# Nanobody design against a gammaproteobacterial AMP-binding enzyme

Target, an AMP-binding enzyme from Gammaproteobacteria: MTPSTTSQWFFTGDLAVVDNDGYIKITDRKKDIIISGGENISSLELENALSGYPGILAVAIVAKPDPYWGEVPHAFIELDQHTLVTEQELDDYICTLVARYKRPKGYTFSTLPRNVNGKIIKEQLRNIV

Starting nanobody, numbered sequentially along the chain: QVQLQESGGGLVQAGGSLRLSCAASGTIISIFVMGWYRQAPGKQREWVAGINPSGITRYADFVKGRFTISRDNAKNTVFLQMNSLKPEDTAVYYCNREGGGYDGGGYPWGKGTQVTVSS

Computed backbone of the complex, before any changes:
Amino acid sequence: MTPSTTSQWFFTGDLAVVDNDGYIKITDRKKDIIISGGENISSLELENALSGYPGILAVAIVAKPDPYWGEVPHAFIELDQHTLVTEQELDDYICTLVARYKRPKGYTFSTLPRNVNGKIIKEQLRNIV
Amino acid sequence: QVQLQESGGGLVQAGGSLRLSCAASGTIISIFVMGWYRQAPGKQREWVAGINPSGITRYADFVKGRFTISRDNAKNTVFLQMNSLKPEDTAVYYCNREGGGYDGGGYPWGKGTQVTVSS
Repeated sequence: MTPSTTSQWFFTGDLAVVDNDGYIKITDRKKDIIISGGENISSLELENALSGYPGILAVAIVAKPDPYWGEVPHAFIELDQHTLVTEQELDDYICTLVARYKRPKGYTFSTLPRNVNGKIIKEQLRNIV
Repeated sequence: QVQLQESGGGLVQAGGSLRLSCAASGTIISIFVMGWYRQAPGKQREWVAGINPSGITRYADFVKGRFTISRDNAKNTVFLQMNSLKPEDTAVYYCNREGGGYDGGGYPWGKGTQVTVSS
């Protein structure tokens, strides 16, 4: 694909910046921000943090509706085939890495859906959370 | 809608055995880590055992060596074989997918099945 210097904002919630060479870079996605009790929580920050735990194959953090907070983080965890990690172990781990309000309120341990390129399809996870 | 139906509980003397079953409908459980939990009166629900999609199991320390979790994916069912039961094992037993903690990613809890172990 030839590089495109489009000036339009994408209505899918993507954000863009213009680099020093005039190219547009997609820097943030609206769907990667979870708004919990008025606070912004980066799903990417949580995904990076949890991915450091031994035995985790993949992590996807999505927003889950919550009657009190508006949204809360929910963690989908795919474990290595030879591993079983408990919610308590991950919750204890993440508590050492992020502020309390950022912690996932729930966990799902399952295989995760992937597209043909191997990328996790977070939209499918948002639909079942 | 997902429904989890626990069965197999009952009254048993200490040292006895029971086999619990958890039949799931409205979902296919083969892709999830599934677990058994228990709750005694006045206590928090606690994790007992888990089984991953590949059949790897883990157990809480208080039941290791006495309980065996297994699954039959064709029947969409999870089992808990409980041997050498103690009065301390008296509780309502529930199944769910792992991560059913606080307001977690688990399914709605079933009614559970009562296990009562007499001295």

Nothing here is measured in an assay; all structures and effects on binding are a model's predictions.

1. E98M replaces the binder's CDR3 Glu98, which hydrogen-bonds to the backbone of target Glu87 and rests against target Phe109. The change is a predicted gain for binding and enters the parent sequence. Met98 lies against target Leu84, Thr86 and Phe109, while binder Tyr102 leaves target Lys105. A flexible nonpolar chain probably suits this largely hydrophobic patch better than a carboxylate.

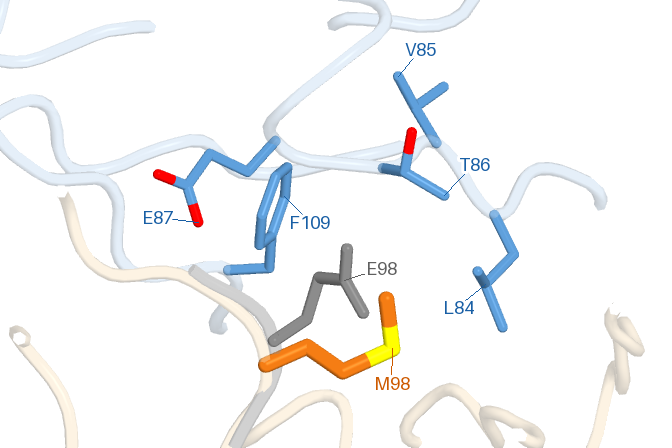
E98M beside target Leu84, Thr86 and Phe109, with the old side chain gray, the new one orange and target residues blue. Here and below, any dashes link polar atoms that lie close in one sampled model; the text follows the consensus of the predictions, so the two can differ.

2. F32I/G99L alters CDR1 Phe32, which lies on target Thr108 and Ser110, and CDR3 Gly99, which grazes target Glu87, Tyr107 and Phe109. The modelled consequence for complex formation is a loss, so the parent sequence stands. The binder docks differently, with Leu99 against target Glu39 and Tyr101 and Ile32 lacking a stable partner. Either change could be responsible.

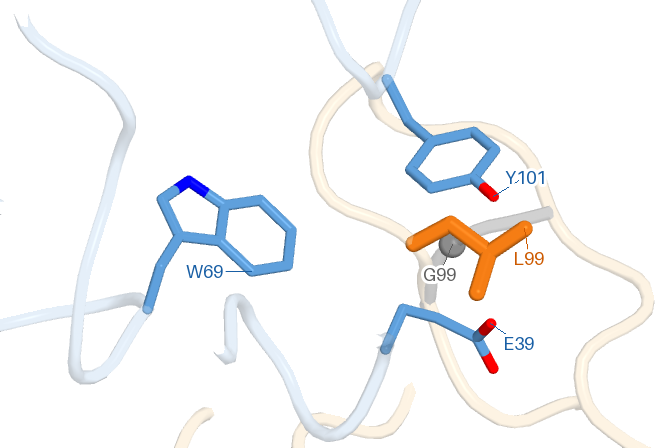
G99L near target Glu39, Trp69 and Tyr101, with the old binder superimposed on the new pose.

3. G100A adds a methyl group to CDR3 Gly100, whose backbone hydrogen-bonds to target Glu87. Judged against the parent sequence, it confers essentially no change in predicted binding and is not kept. Ala100 only brushes that glutamate, but binder Tyr37 and Tyr102 now engage it, and Tyr102 also hydrogen-bonds to target Asp91. These contacts may offset the lost bond.

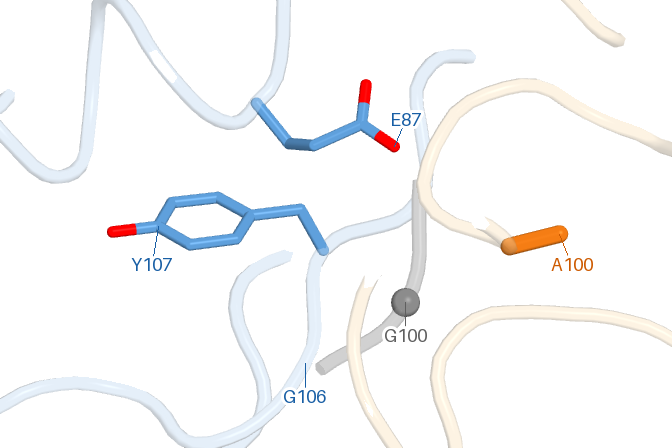
G100A with target Glu87, Gly106 and Tyr107.

4. M98Y puts an aromatic ring where binder Met98 meets target Leu84, Thr86 and Phe109. Carrying it, the nanobody is expected to bind far more weakly than the parent sequence, so Met98 stays. No reliable docking emerges, which suggests that the patch accommodates a pliable chain but not a broad, rigid ring.

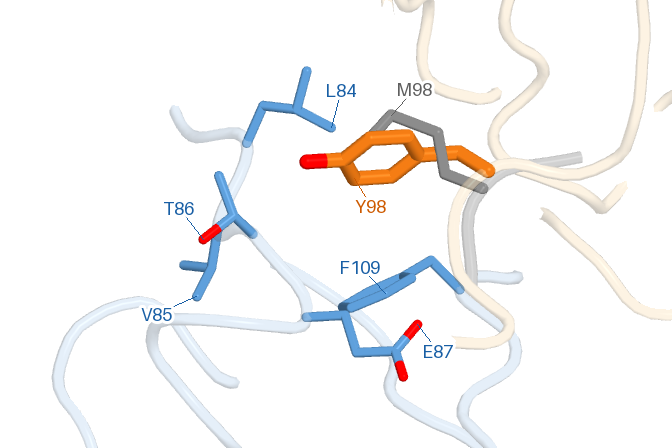
M98Y with target Leu84, Thr86 and Phe109.

5. I56K replaces CDR2 Ile56, which leans on target His82. It is a computed gain for binding and joins the parent sequence. Lys56 keeps that contact, and binder Pro53 now meets target Thr111. Binder Ser54 takes over from Asn52 in bonding to the target Gln81 backbone, while framework Trp47 leaves target Thr86. Lysine forms no salt bridge, so the benefit may come from CDR2 settling differently.

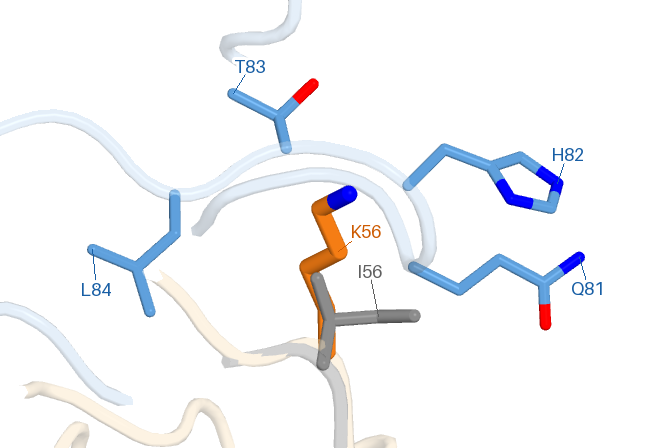
I56K with target Gln81, His82 and Thr83.

6. N52F changes CDR2 Asn52, which hydrogen-bonds to the backbone of target Thr83. The predicted consequence is a large loss of binding, and the change is dropped. Phe52 meets target Gln81 and the binder shifts. Despite new contacts elsewhere, binder Val33 loses target Leu84 and binder Lys56 loses target His82. The ring is probably too bulky to fit beside this target loop.

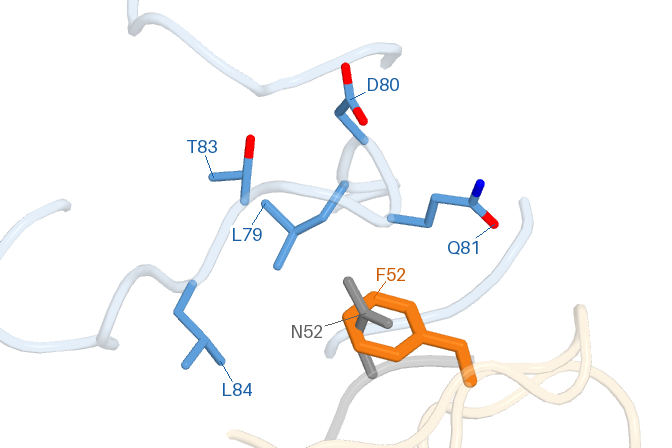
N52F with target Leu79, Gln81, Thr83 and Leu84.

7. V33M lengthens CDR1 Val33, which touches target Leu84 and Phe109 and pairs backbone to backbone with the latter. Compared with the parent sequence, it confers diminished predicted binding and is set aside. Met33 preserves these interactions and also reaches target Leu79, so the contacts do not explain the loss. Crowding is one possibility.

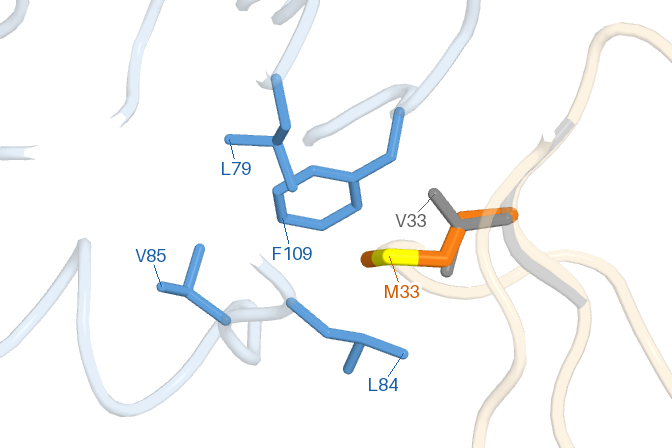
V33M near target Leu79, Leu84 and Phe109, with the old binder superimposed on the new pose.

8. G50K places a long, charged side chain at CDR2 Gly50, which lies just within reach of target Leu84. With it, the nanobody is modelled as a far weaker binder, and Gly50 is retained. No dependable complex is found. There may be no room for lysine, and burying its charge beside leucine would be costly.

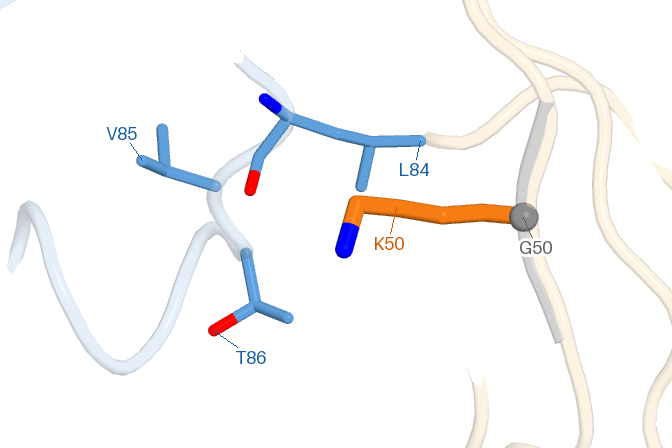
G50K near target Leu84, Val85 and Thr86, with the variant overlaid on the earlier design's pose.

9. G105D introduces an acid at CDR3 Gly105, which only skims target Tyr107. The change is about binding-neutral in the model and is not adopted. Asp105 makes no lasting contact with the target and probably faces solvent.

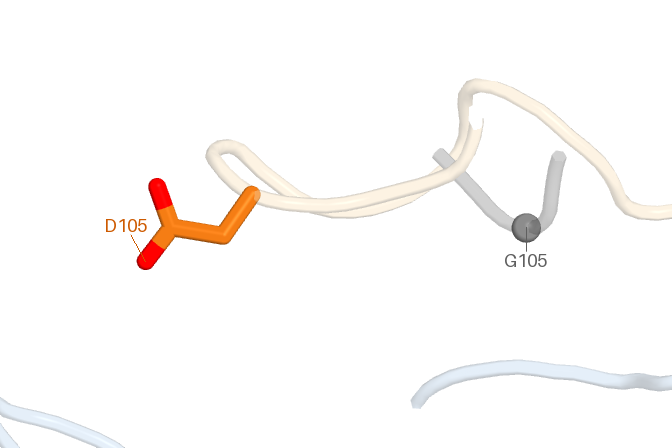
G105D, with the old binder superimposed on the new pose and no target residue near enough to draw.

10. F32R/G100L replaces binder Phe32, which covers target Thr108 and Ser110, and binder Gly100, whose backbone now pairs with that of target Tyr107. The computed effect on complex formation is a large loss, and neither change is kept. The binder's placement becomes uncertain. Trading the ring for a charge, crowding the CDR3 backbone, or both could account for this.

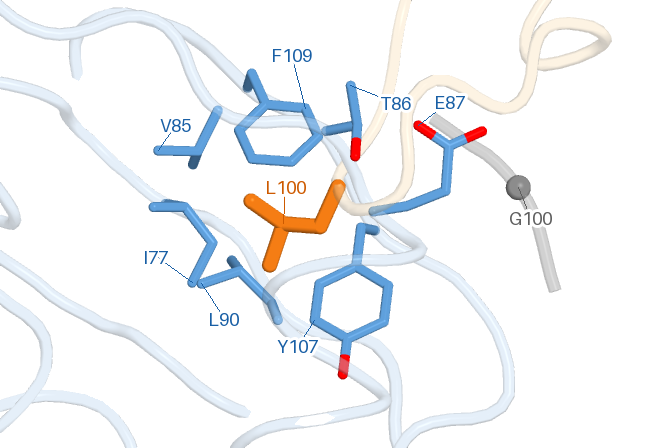
G100L near target Glu87, Tyr107 and Phe109, with the variant overlaid on the earlier design's pose.

11. V33W puts tryptophan where binder Val33 sits against target Leu84 and Phe109. Relative to the parent sequence, it confers greatly diminished predicted binding, so Val33 remains. The model settles on no convincing arrangement. Together with V33M, this suggests a site sized for a small side chain, where extra bulk may strain the backbone pairing.

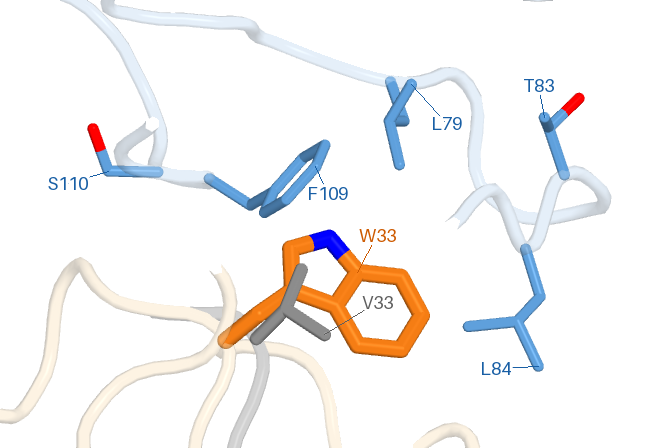
V33W with target Leu79, Leu84 and Phe109.

12. R97D reverses the charge of CDR3 Arg97, which has only marginal contact with target Thr108. The resulting nanobody is expected to bind far more weakly and is discarded. It has no well-defined docking, and so slight a contact does not explain why. Arginine may support the shape of CDR3, or an acid may be unwelcome near the target's own acidic residues.

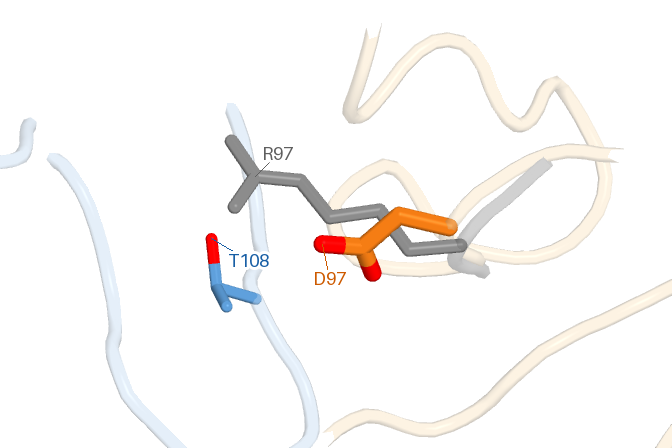
R97D near target Thr108, with the variant overlaid on the earlier design's pose.

13. N52L/Y107F changes binder Asn52, which bonds to the target Thr83 backbone, and the binder's own Tyr107, a CDR3 residue with no persistent target contact. The pair is a predicted gain for binding, and both enter the parent sequence. Leu52 nestles against target Leu79, Gln81 and Leu84, while binder Phe107 still has no regular partner. Binder Arg97 gains hydrogen bonds to target Thr108 and the target Tyr107 backbone, and the binder's Gly99 backbone bonds to target Glu87. Hydrophobic packing by Leu52 is a plausible cause, but neither change is tested alone.

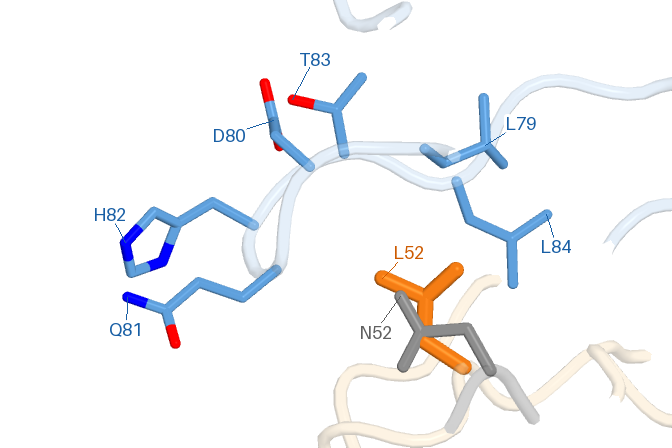
N52L with target Leu79, Gln81 and Leu84.

14. G99V adds a branched side chain to binder Gly99, whose backbone now bonds to target Glu87. The modelled consequence is a large loss of binding, and glycine stays. No trustworthy complex results. The loop probably needs glycine's small size or backbone freedom to approach the target here.

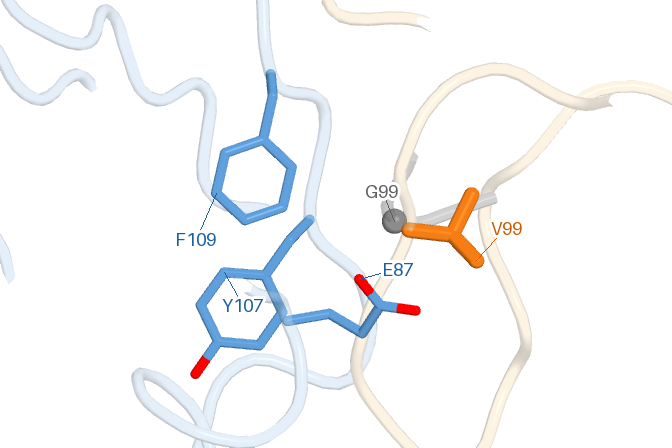
G99V with target Glu87, Tyr107 and Phe109.

15. L52I swaps binder Leu52, in contact with target Leu79, Gln81 and Leu84, for its isomer. Judged against the parent sequence, it confers much weaker computed binding and is rejected. Ile52 no longer reaches target Leu79, binder Lys56 loses target His82, and binder Asp103 comes close to the like-charged target Asp66. Branching nearer the backbone appears to spoil the fit, even though hydrophobicity hardly changes.

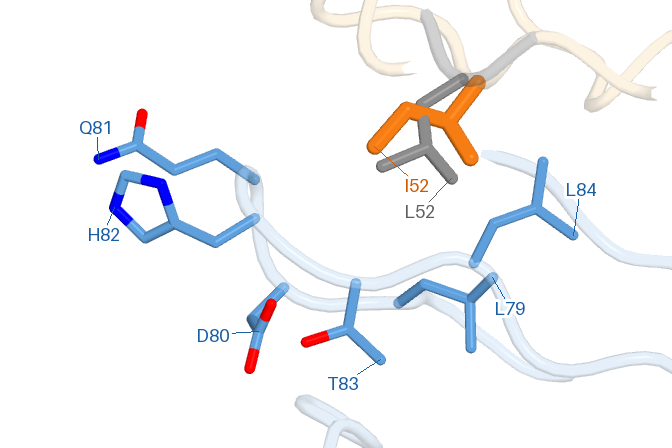
L52I with target Leu79, Gln81, His82 and Leu84.

16. F32Y adds a hydroxyl to binder Phe32, the ring lying over target Thr108 and Ser110. Carrying it, the nanobody is predicted to bind about as well as the parent sequence, which keeps Phe32. Tyr32 holds the same contacts; binder Ile31 gains target Ser110, and binder Tyr102 loses its bond to target Asp91. The ring seems to do the work, with little help from the hydroxyl.

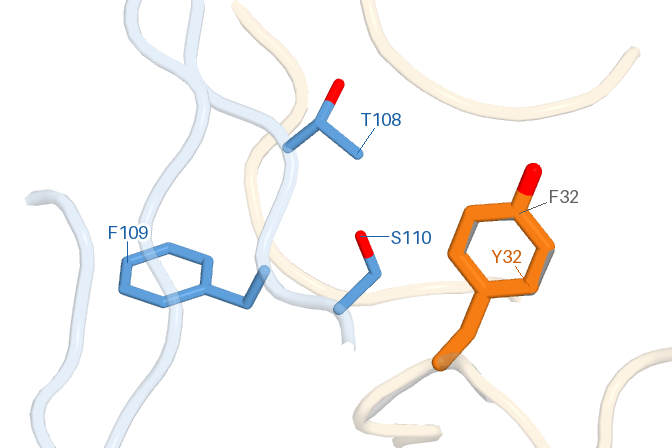
F32Y with target Thr108, Phe109 and Ser110.

17. S54R/G99N replaces CDR2 Ser54, which touches target Gln81 and bonds to its backbone, and CDR3 Gly99, which bonds to target Glu87. The pair is a large predicted loss for binding and is not carried forward. The model cannot place the binder with confidence. Losing Gly99 may be enough, as G99V suggests, but Arg54 could also contribute.

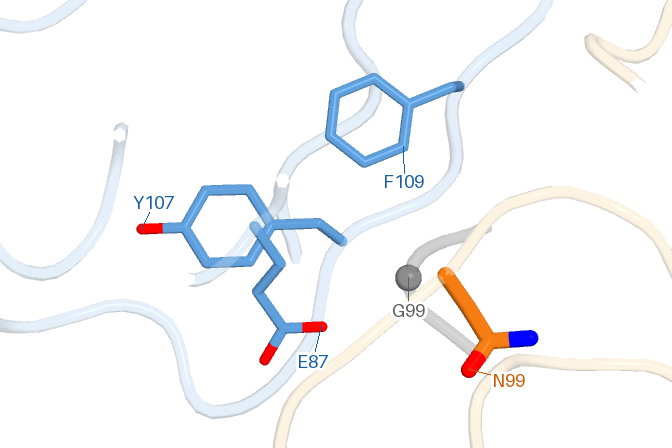
G99N with target Glu87, Tyr107 and Phe109.

The best design carries N52L/I56K/E98M/Y107F and is predicted to bind far better than the starting nanobody, with a confidently modelled interface.

Final sequence: QVQLQESGGGLVQAGGSLRLSCAASGTIISIFVMGWYRQAPGKQREWVAGILPSGKTRYADFVKGRFTISRDNAKNTVFLQMNSLKPEDTAVYYCNRMGGGYDGGGFPWGKGTQVTVSS

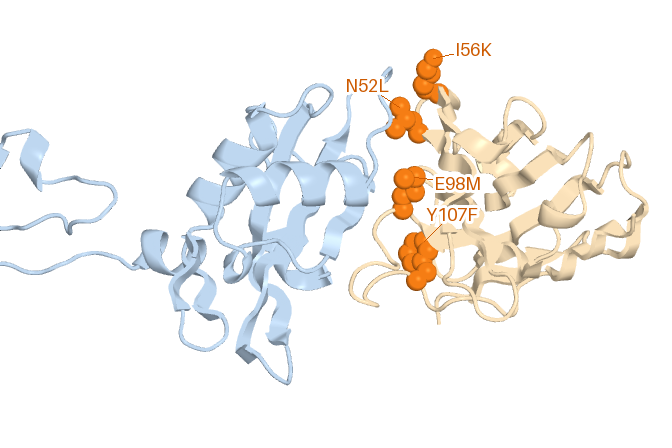
The whole final complex, with the target pale blue, the binder pale orange and side chains that differ from the start as orange spheres.

The predictions favor a binder that covers the target's Leu79, Leu84 and Phe109 patch with nonpolar side chains of closely matched shape: valine at 33, leucine at 52 and flexible methionine at 98. Alongside, the backbones of binder Ile31 and Val33 pair with target Thr111 and Phe109, and either phenylalanine or tyrosine at 32 covers target Thr108 and Ser110.

Polar residues surround this core in the favored design. In CDR2, Ser54 meets target Gln81, Lys56 rests on target His82, and Arg58 forms a salt bridge with target Glu89. In CDR3, Arg97 bonds to target Tyr107 and Thr108, Gly99 to target Glu87 and Tyr102 to target Asp91, while Asp103 pairs with target Lys64. Binder Arg58, Tyr102 and Asp103 are never varied, so their importance is inferred from contacts alone.

The predictions favor keeping glycine at binder positions 50 and 99, and avoiding larger residues at 33, aromatic rings at 52 or 98, isoleucine at 52 and an acid at 97. On this surface, fit appears to count for more than added hydrophobic bulk.